User: The target is an Fe-S-cluster containing protein from Bacteroidota.

Target sequence: MPFNPEQHRQKALNQDKENKNFLERLKKRTPKDLDQKASEFHEESVETFNCLECANCCKSISPIVIDRDIDRIARHLKLRPSDLIDKYLRLDSDGDYVFQTSPCPFLMPDNYCMIYEVRPRACREYPHTDRKRFHQITPLTYRNTFICPIVLDVVEKLKQSYL

Starting nanobody, numbered sequentially: QVQLQESGGGLVQAGGSLRLSCTVSGRTDIVFYMGWFRQAAGKGREFVAAMDTLDGRTYHTDSVKGRFTISKDSAKNTMYLQMNSLKPEDTAVYYCAHALDANEILNPNKIDNWGQGTQVTVSS

Predicted complex (target, then binder):
Amino acid sequence: MPFNPEQHRQKALNQDKENKNFLERLKKRTPKDLDQKASEFHEESVETFNCLECANCCKSISPIVIDRDIDRIARHLKLRPSDLIDKYLRLDSDGDYVFQTSPCPFLMPDNYCMIYEVRPRACREYPHTDRKRFHQITPLTYRNTFICPIVLDVVEKLKQSYL
Amino acid sequence: QVQLQESGGGLVQAGGSLRLSCTVSGRTDIVFYMGWFRQAAGKGREFVAAMDTLDGRTYHTDSVKGRFTISKDSAKNTMYLQMNSLKPEDTAVYYCAHALDANEILNPNKIDNWGQGTQVTVSS
Repeated sequence: MPFNPEQHRQKALNQDKENKNFLERLKKRTPKDLDQKASEFHEESVETFNCLECANCCKSISPIVIDRDIDRIARHLKLRPSDLIDKYLRLDSDGDYVFQTSPCPFLMPDNYCMIYEVRPRACREYPHTDRKRFHQITPLTYRNTFICPIVLDVVEKLKQSYL
Repeated sequence: QVQLQESGGGLVQAGGSLRLSCTVSGRTDIVFYMGWFRQAAGKGREFVAAMDTLDGRTYHTDSVKGRFTISKDSAKNTMYLQMNSLKPEDTAVYYCAHALDANEILNPNKIDNWGQGTQVTVSS
């Protein structure tokens, strides 16, 4: 079936209390192998879910674009950094650059990212389920279960693994 | 269900200040983003300011930057909009909203849960 954001959101809501409680327990009592298992399940999940069918994070999240991202992307697009900023970015209240528009201005109609090879660090690291010290981001992981099928799948697999 | 209750509106002279409040109840654990929108007479709702409830990052439309400050009191489940240096063009009904993701809270057409609104009138 093609990805349906509303169906995914409902699936996450049906599990949300269980997932929140589980993730809070992982923070309080962090298994020594948590990072390894989360990374393993992440790799399994990325083989299962097709981001070209999904692209929900590109449609839903406003990532921070850091100065090194700006330099790299501008070079790739053969723009000056100031031109990239004027055309695609804006400053938020904390002084961080974010994309001007939603969905992401680099998201193409086929869900491919026009700048995939040079995409911002935030996009490269998303959904963060293969991150070291996974226990430090359990509130973010809980939020991401509502957006990303990879995150929900990893959390489901972790729950099974530690039962 | 997330329930939202705005308060703190009123009549104020240009250059004055008001603080709006939005109290949240119900499923507060799925309130990931909160924000303020406003609707001037005869116009659509426009984004004013928003906050990520996890990391406190804030967003403001250009016309209110430096004048409006969004904040929260987690113990009271309340978000505030401190409005300083008010101008007649700030006159509007102000609405509180919440969303599950950042792009929804920035776009009034994607909000499906609004408070009832509070009137702010700035006289010249």

Expert: All structures and outcomes here are computed, not measured, with each effect reflecting how a structure prediction model rates the interface.

User: What does the nanobody substitution Leu54→Gly do? This CDR2 leucine packs against target Pro139, Leu140 and Arg143.

Expert: The variant scores below the starting design, which remains the reference. The model cannot place it confidently. Glycine has no side chain, so it probably leaves that largely nonpolar patch uncovered.

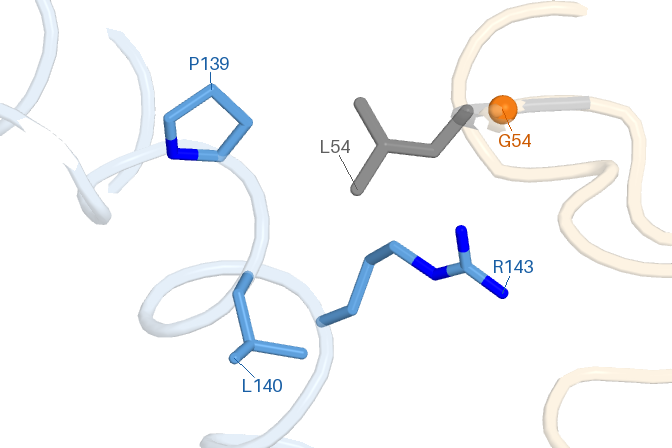
Leu54→Gly beside target Pro139, Leu140 and Arg143, with the old side chain gray, the new residue orange and the target blue. In every panel, a dashed line is a polar contact in that particular model; the text goes by what most predictions agree on, which may be fewer bonds.

User: And Asp101→Phe, in CDR3? The aspartate forms a salt bridge with target Arg9 and touches Ser60.

Expert: It scores level with the reference and is not kept. The ring lies against target Arg9, Ser60, Phe146 and Ile147, so added packing may simply offset the lost charge pair.

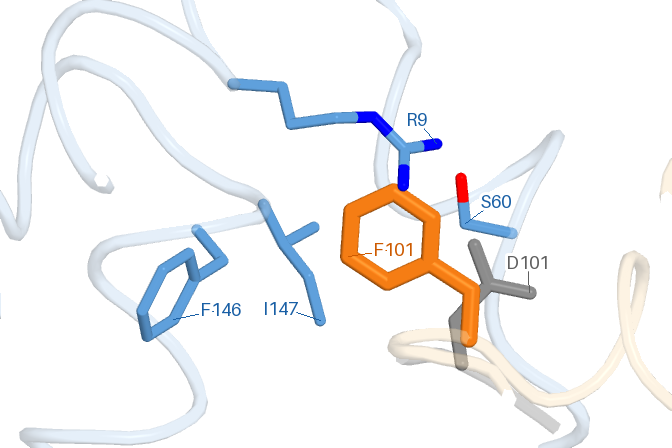
Asp101→Phe with target Arg9, Ser60, Phe146 and Ile147.

User: Asp29 in CDR1 rests on target Lys20, close to the like-charged Asp16. What about Asp29→Pro?

Expert: This is a poorer predicted binder, with no reliable pose. Proline removes the like charge, but its rigid backbone may distort the loop.

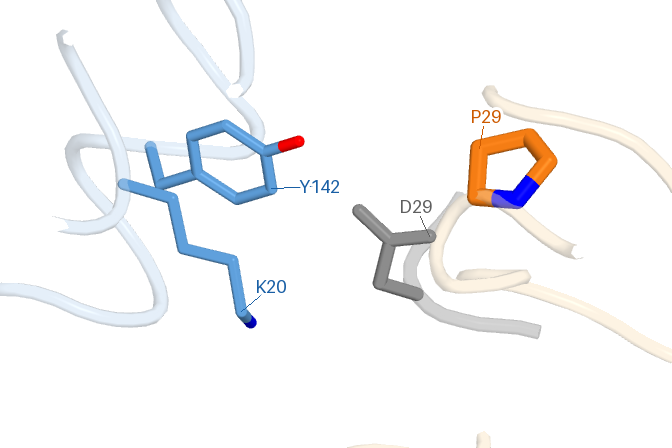
Asp29→Pro overlaid on the reference pose, near target Lys20 and Tyr142.

User: What happens with Tyr59→Gln, where the CDR2 tyrosine only grazes target Arg90?

Expert: The variant scores above the reference and replaces it. Gln59 packs against Arg90 and hydrogen-bonds to it. A flexible amide probably meets the arginine's donor groups more easily than a stiff ring does.

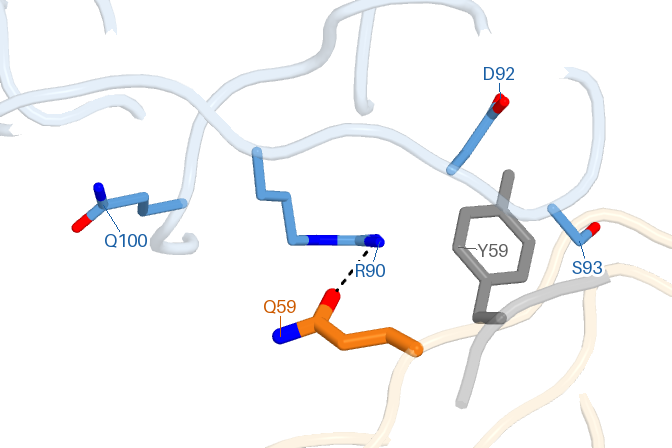
Tyr59→Gln with target Arg90, Asp92, Ser93 and Gln100.

User: How about Arg57→Val + Leu100→Tyr + Glu104→Val? Arg57 pairs with target Asp92, Leu100 contacts target Arg9 and Phe146, and Glu104 pairs with that same arginine.

Expert: By the model, this variant is much less likely to bind, and its placement is uncertain. Valines cannot make either salt bridge, and tyrosine may crowd the leucine's site, but the three effects cannot be separated.

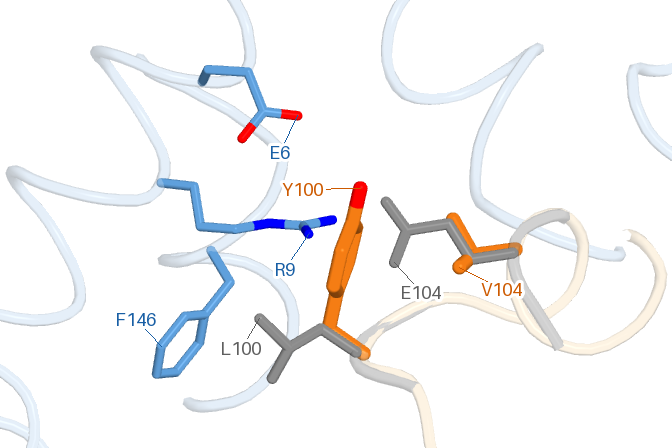
Leu100→Tyr + Glu104→Val overlaid on the reference pose, near target Glu6, Arg9 and Phe146.

User: Phe32 in CDR1 sits against target Tyr142, Arg143 and Phe146, with a backbone hydrogen bond to Arg143. What does Phe32→Leu do?

Expert: It scores far below the reference, without a trustworthy pose. Leucine is still hydrophobic, but probably cannot reproduce a flat ring's fit among those helix residues.

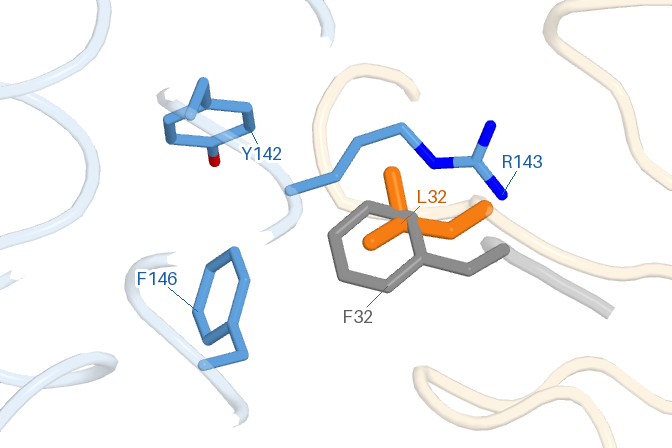
Phe32→Leu with target Tyr142, Arg143 and Phe146.

User: And Phe32→Trp, at the same site?

Expert: This is a much poorer predicted binder, and again no pose is convincing. Aromatic character is apparently not enough, and the double ring may be too large.

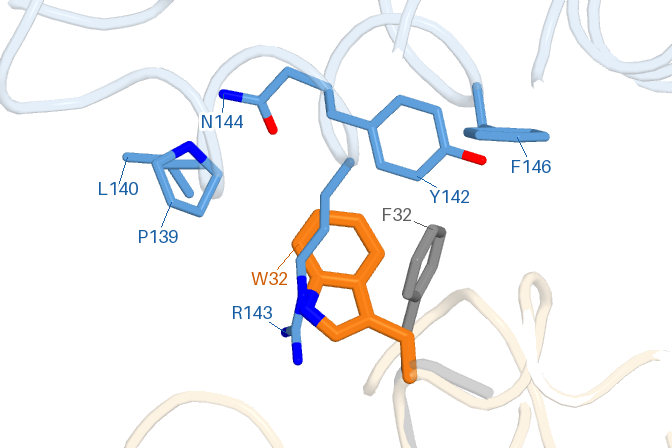
Phe32→Trp overlaid on the reference pose, near target Pro139, Tyr142, Arg143 and Phe146.

User: What about Gln59→Tyr + Asp101→Phe + Glu104→Asp? Gln59 bonds to target Arg90, both acids pair with target Arg9, and Asp101 also touches Ser60.

Expert: The combination scores below the reference and lacks a dependable pose. It undoes the helpful glutamine, and with one acid gone and the other shortened, target Arg9 may have no partner. No single substitution can be blamed.

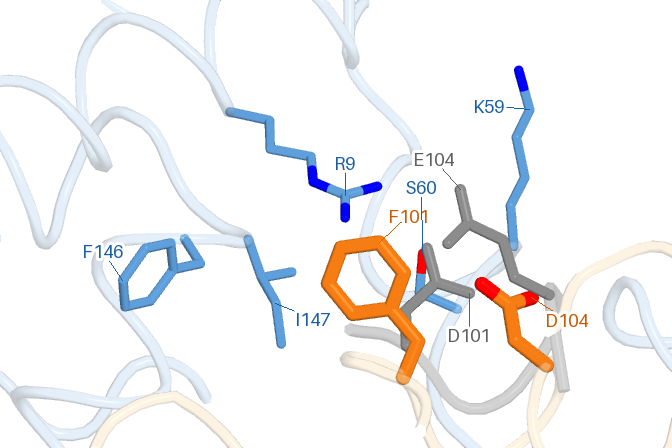
Asp101→Phe + Glu104→Asp with target Arg9, Lys59, Ser60, Phe146 and Ile147.

User: How does Asp101→Thr fare, replacing that contact with target Arg9 and Ser60?

Expert: The model finds it more likely to bind, so it becomes the reference. Thr101 packs against target Ser60 and Ile147, while nanobody Arg57 gains contact with target Asp94. The salt bridge at 101 seems dispensable. Since phenylalanine also reaches Ile147 without a gain, a compact, partly nonpolar side chain may fit best.

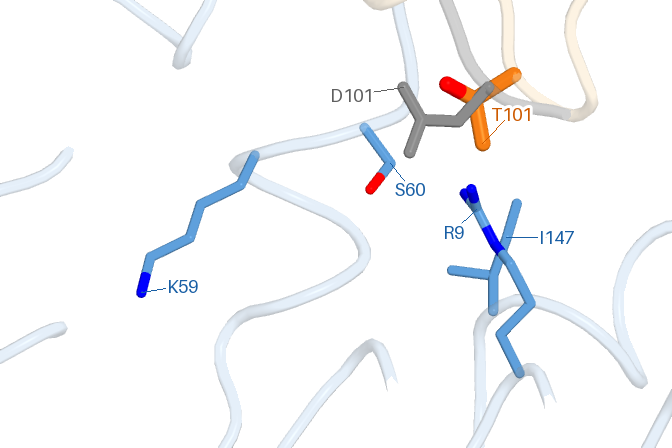
Asp101→Thr with target Arg9, Lys59, Ser60 and Ile147.

User: And Gln59→Tyr + Thr101→Asn + Lys110→Leu? Gln59 bonds to target Arg90, Thr101 touches target Ser60 and Ile147, and Lys110 in CDR3 has no lasting contact.

Expert: The score falls far below the reference. Tyr59 touches Arg90 without the hydrogen bond, Asn101 keeps Ser60 but loses Ile147, and Leu110 makes no lasting contact either. Nanobody Arg57 adds packing on target Asp92, and Glu104 moves away from the like-charged target Glu6. The two lost contacts plausibly contribute, though an effect of Leu110 on the loop cannot be excluded.

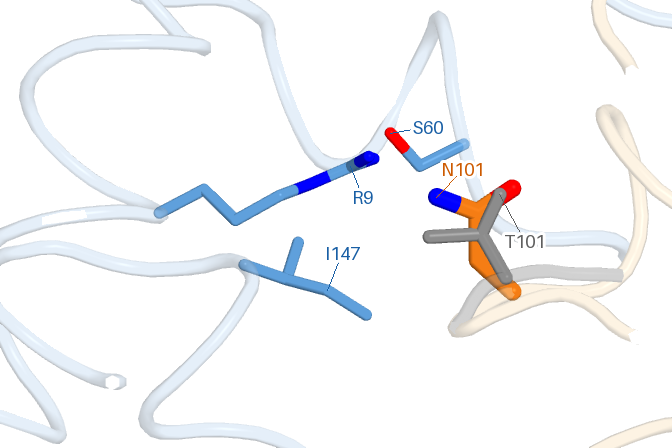
Thr101→Asn with target Arg9, Ser60 and Ile147.

User: What does Phe32→Tyr do to the ring lying against target Tyr142, Arg143 and Phe146?

Expert: The variant is far less likely to bind, by the model, which settles on no clear pose. Only a hydroxyl is added, suggesting that the site lacks room or a hydrogen-bond partner for it.

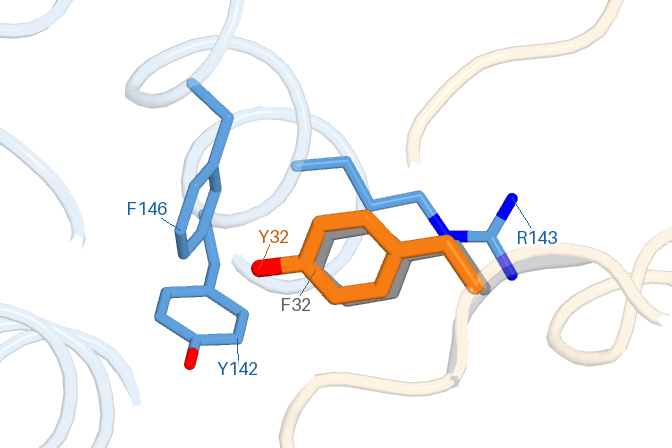
Phe32→Tyr overlaid on the reference pose, near target Tyr142, Arg143 and Phe146.

User: Ile30 in CDR1 touches target Leu13. What about Ile30→Leu?

Expert: It is a better predicted binder and is carried forward as the reference. Leu30 packs against target Phe146. Moving the branch farther from the backbone probably helps it reach the ring that nanobody Phe32 also contacts.

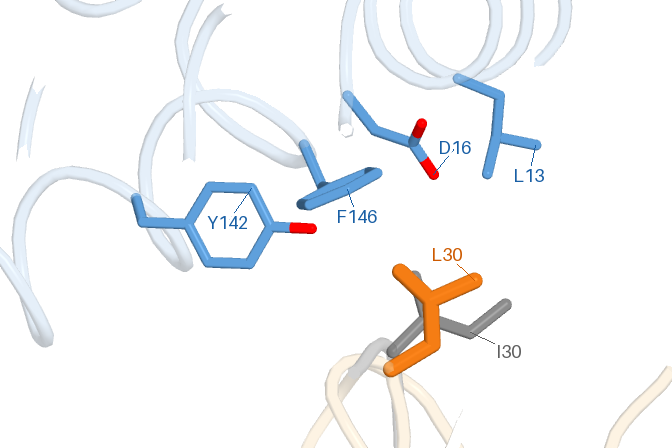
Ile30→Leu with target Leu13, Asp16, Tyr142 and Phe146.

User: And Asn103→Leu, in CDR3? The asparagine contacts target Ser60 and Ser102, hydrogen-bonding to Ser102 and, backbone to backbone, to Ser60.

Expert: The score is essentially unchanged, so the reference stays. Leu103 keeps the backbone bond and packs against target Lys59, Ser60, Ile61 and Ser102, while nanobody Leu54 picks up contact with target Pro139. Broader packing seems to balance the lost bonds to Ser102.

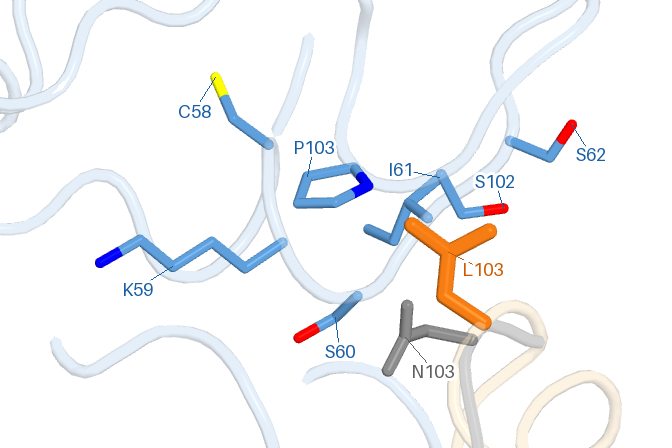
Asn103→Leu with target Lys59, Ser60, Ile61 and Ser102.

User: With Leu30 now present, what does Phe32→Tyr do against target Tyr142, Arg143 and Phe146?

Expert: It again scores far below the reference, with an unresolved pose. The neighboring leucine apparently does nothing to accommodate the hydroxyl.

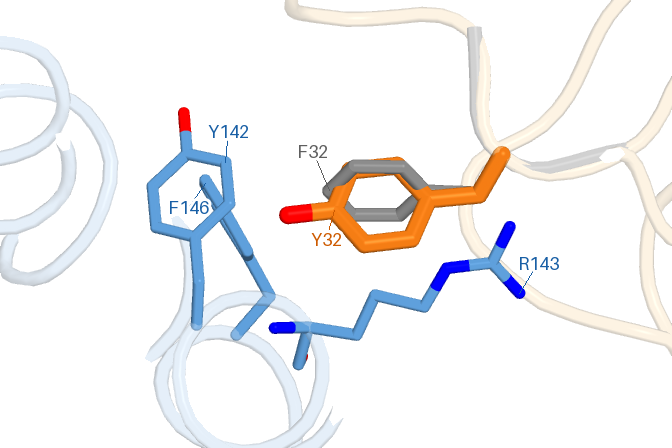
Phe32→Tyr overlaid on the reference pose, beside target Tyr142, Arg143 and Phe146.

User: Leu100 in CDR3 now packs against target Arg9. How does Leu100→Ser fare?

Expert: This is a much poorer predicted binder. Ser100 hardly reaches Arg9, and nanobody Thr101 loses target Ile147, although Leu30 gains target Leu13. Leucine's bulk probably both covers the arginine's hydrocarbon stem and helps position the loop.

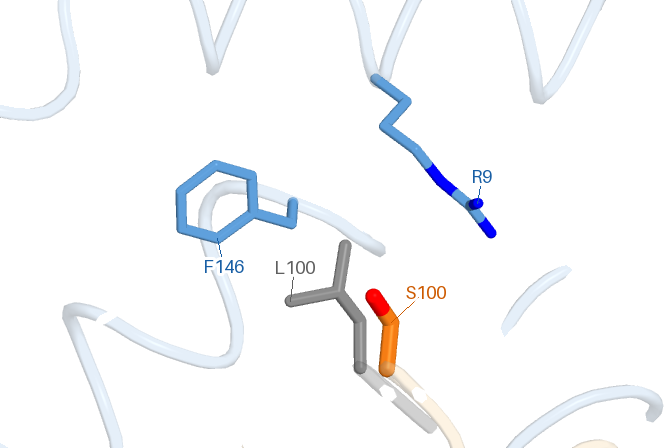
Leu100→Ser with target Arg9 and Phe146.

User: What about Thr58→Arg? This CDR2 threonine hydrogen-bonds to target Ser93 through both backbone and side chain.

Expert: It scores about the same as the reference and is not adopted. Arg58 bonds to the backbone of Ser93 and gains a backbone hydrogen bond and a salt bridge with target Asp94. Nanobody His60 also bonds to Ser93. However, Arg57 loses its own hold on Asp94, so one arginine seems merely to replace the other.

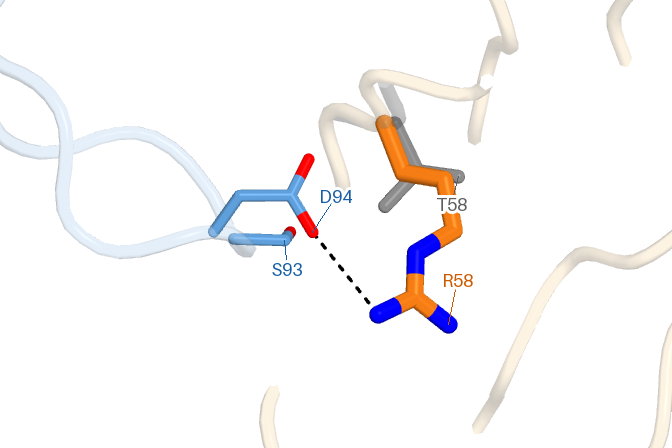
Thr58→Arg with target Ser93 and Asp94.

User: And Asp55→Asn + Thr58→Arg + Asn103→Leu? Asp55 in CDR2 has no stable contact, Thr58 bonds to target Ser93, and Asn103 bonds to target Ser60 and Ser102.

Expert: Together they score above the reference, and all are kept. Arg58 again takes over target Asp94 from Arg57, and nanobody His60 bonds to target Ser93. Leu103 spreads over target Lys59 to Ile61 and Ser102, and Leu54 gains target Pro139. Asn55 still has no stable contact.

The contacts do not explain the gain, since Arg58 and Leu103 each make little difference alone. Removing the charge at 55 may help, or small effects may add up, but Asn55 is never tested separately.

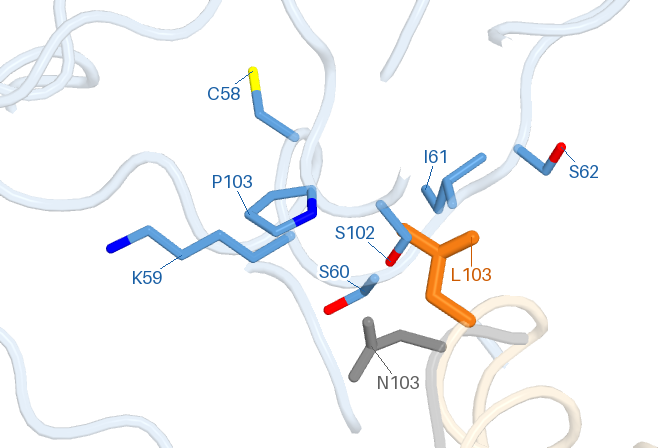
Asn103→Leu among target Cys58 to Ser62, Ser102 and Pro103.

User: Which design comes out best overall?

Expert: That last variant, which scores far above the start and has a confidently predicted interface. It carries Ile30→Leu + Asp55→Asn + Thr58→Arg + Tyr59→Gln + Asp101→Thr + Asn103→Leu.

Final sequence: QVQLQESGGGLVQAGGSLRLSCTVSGRTDLVFYMGWFRQAAGKGREFVAAMDTLNGRRQHTDSVKGRFTISKDSAKNTMYLQMNSLKPEDTAVYYCAHALTALEILNPNKIDNWGQGTQVTVSS

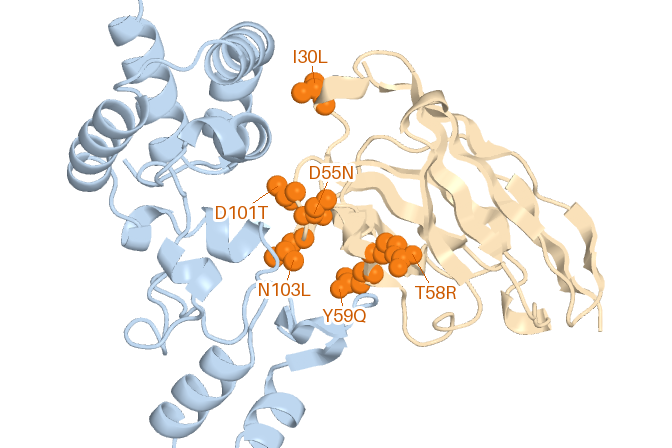
The final complex, with the target pale blue, the nanobody pale orange and the substituted side chains as orange spheres.

User: What does this target want from a binder?

Expert: The predictions favor closely fitted hydrophobic side chains along the target helix from Pro139 to Ile147: phenylalanine at nanobody position 32, leucines at 30 and 54, and a compact threonine at 101. They also favor a bulky nonpolar residue at 100 against target Arg9, and at 59 a glutamine that can hydrogen-bond to target Arg90.

Salt bridges surround this packing, joining nanobody Arg27, Asp52, Arg57, Arg58 and Glu104 to target Asp16, Arg143, Asp92, Asp94 and Arg9, respectively, though their individual value is not established. Positions 58 and 103 accept either side chain tried, with backbone bonds persisting.

The predictions argue against leucine, tryptophan or tyrosine at 32, against shrinking Leu54 or Leu100, and against proline at 29. Combinations that alter Glu104 or restore Tyr59 also score lower. Extra contacts alone do not ensure a better predicted binder when they displace existing ones.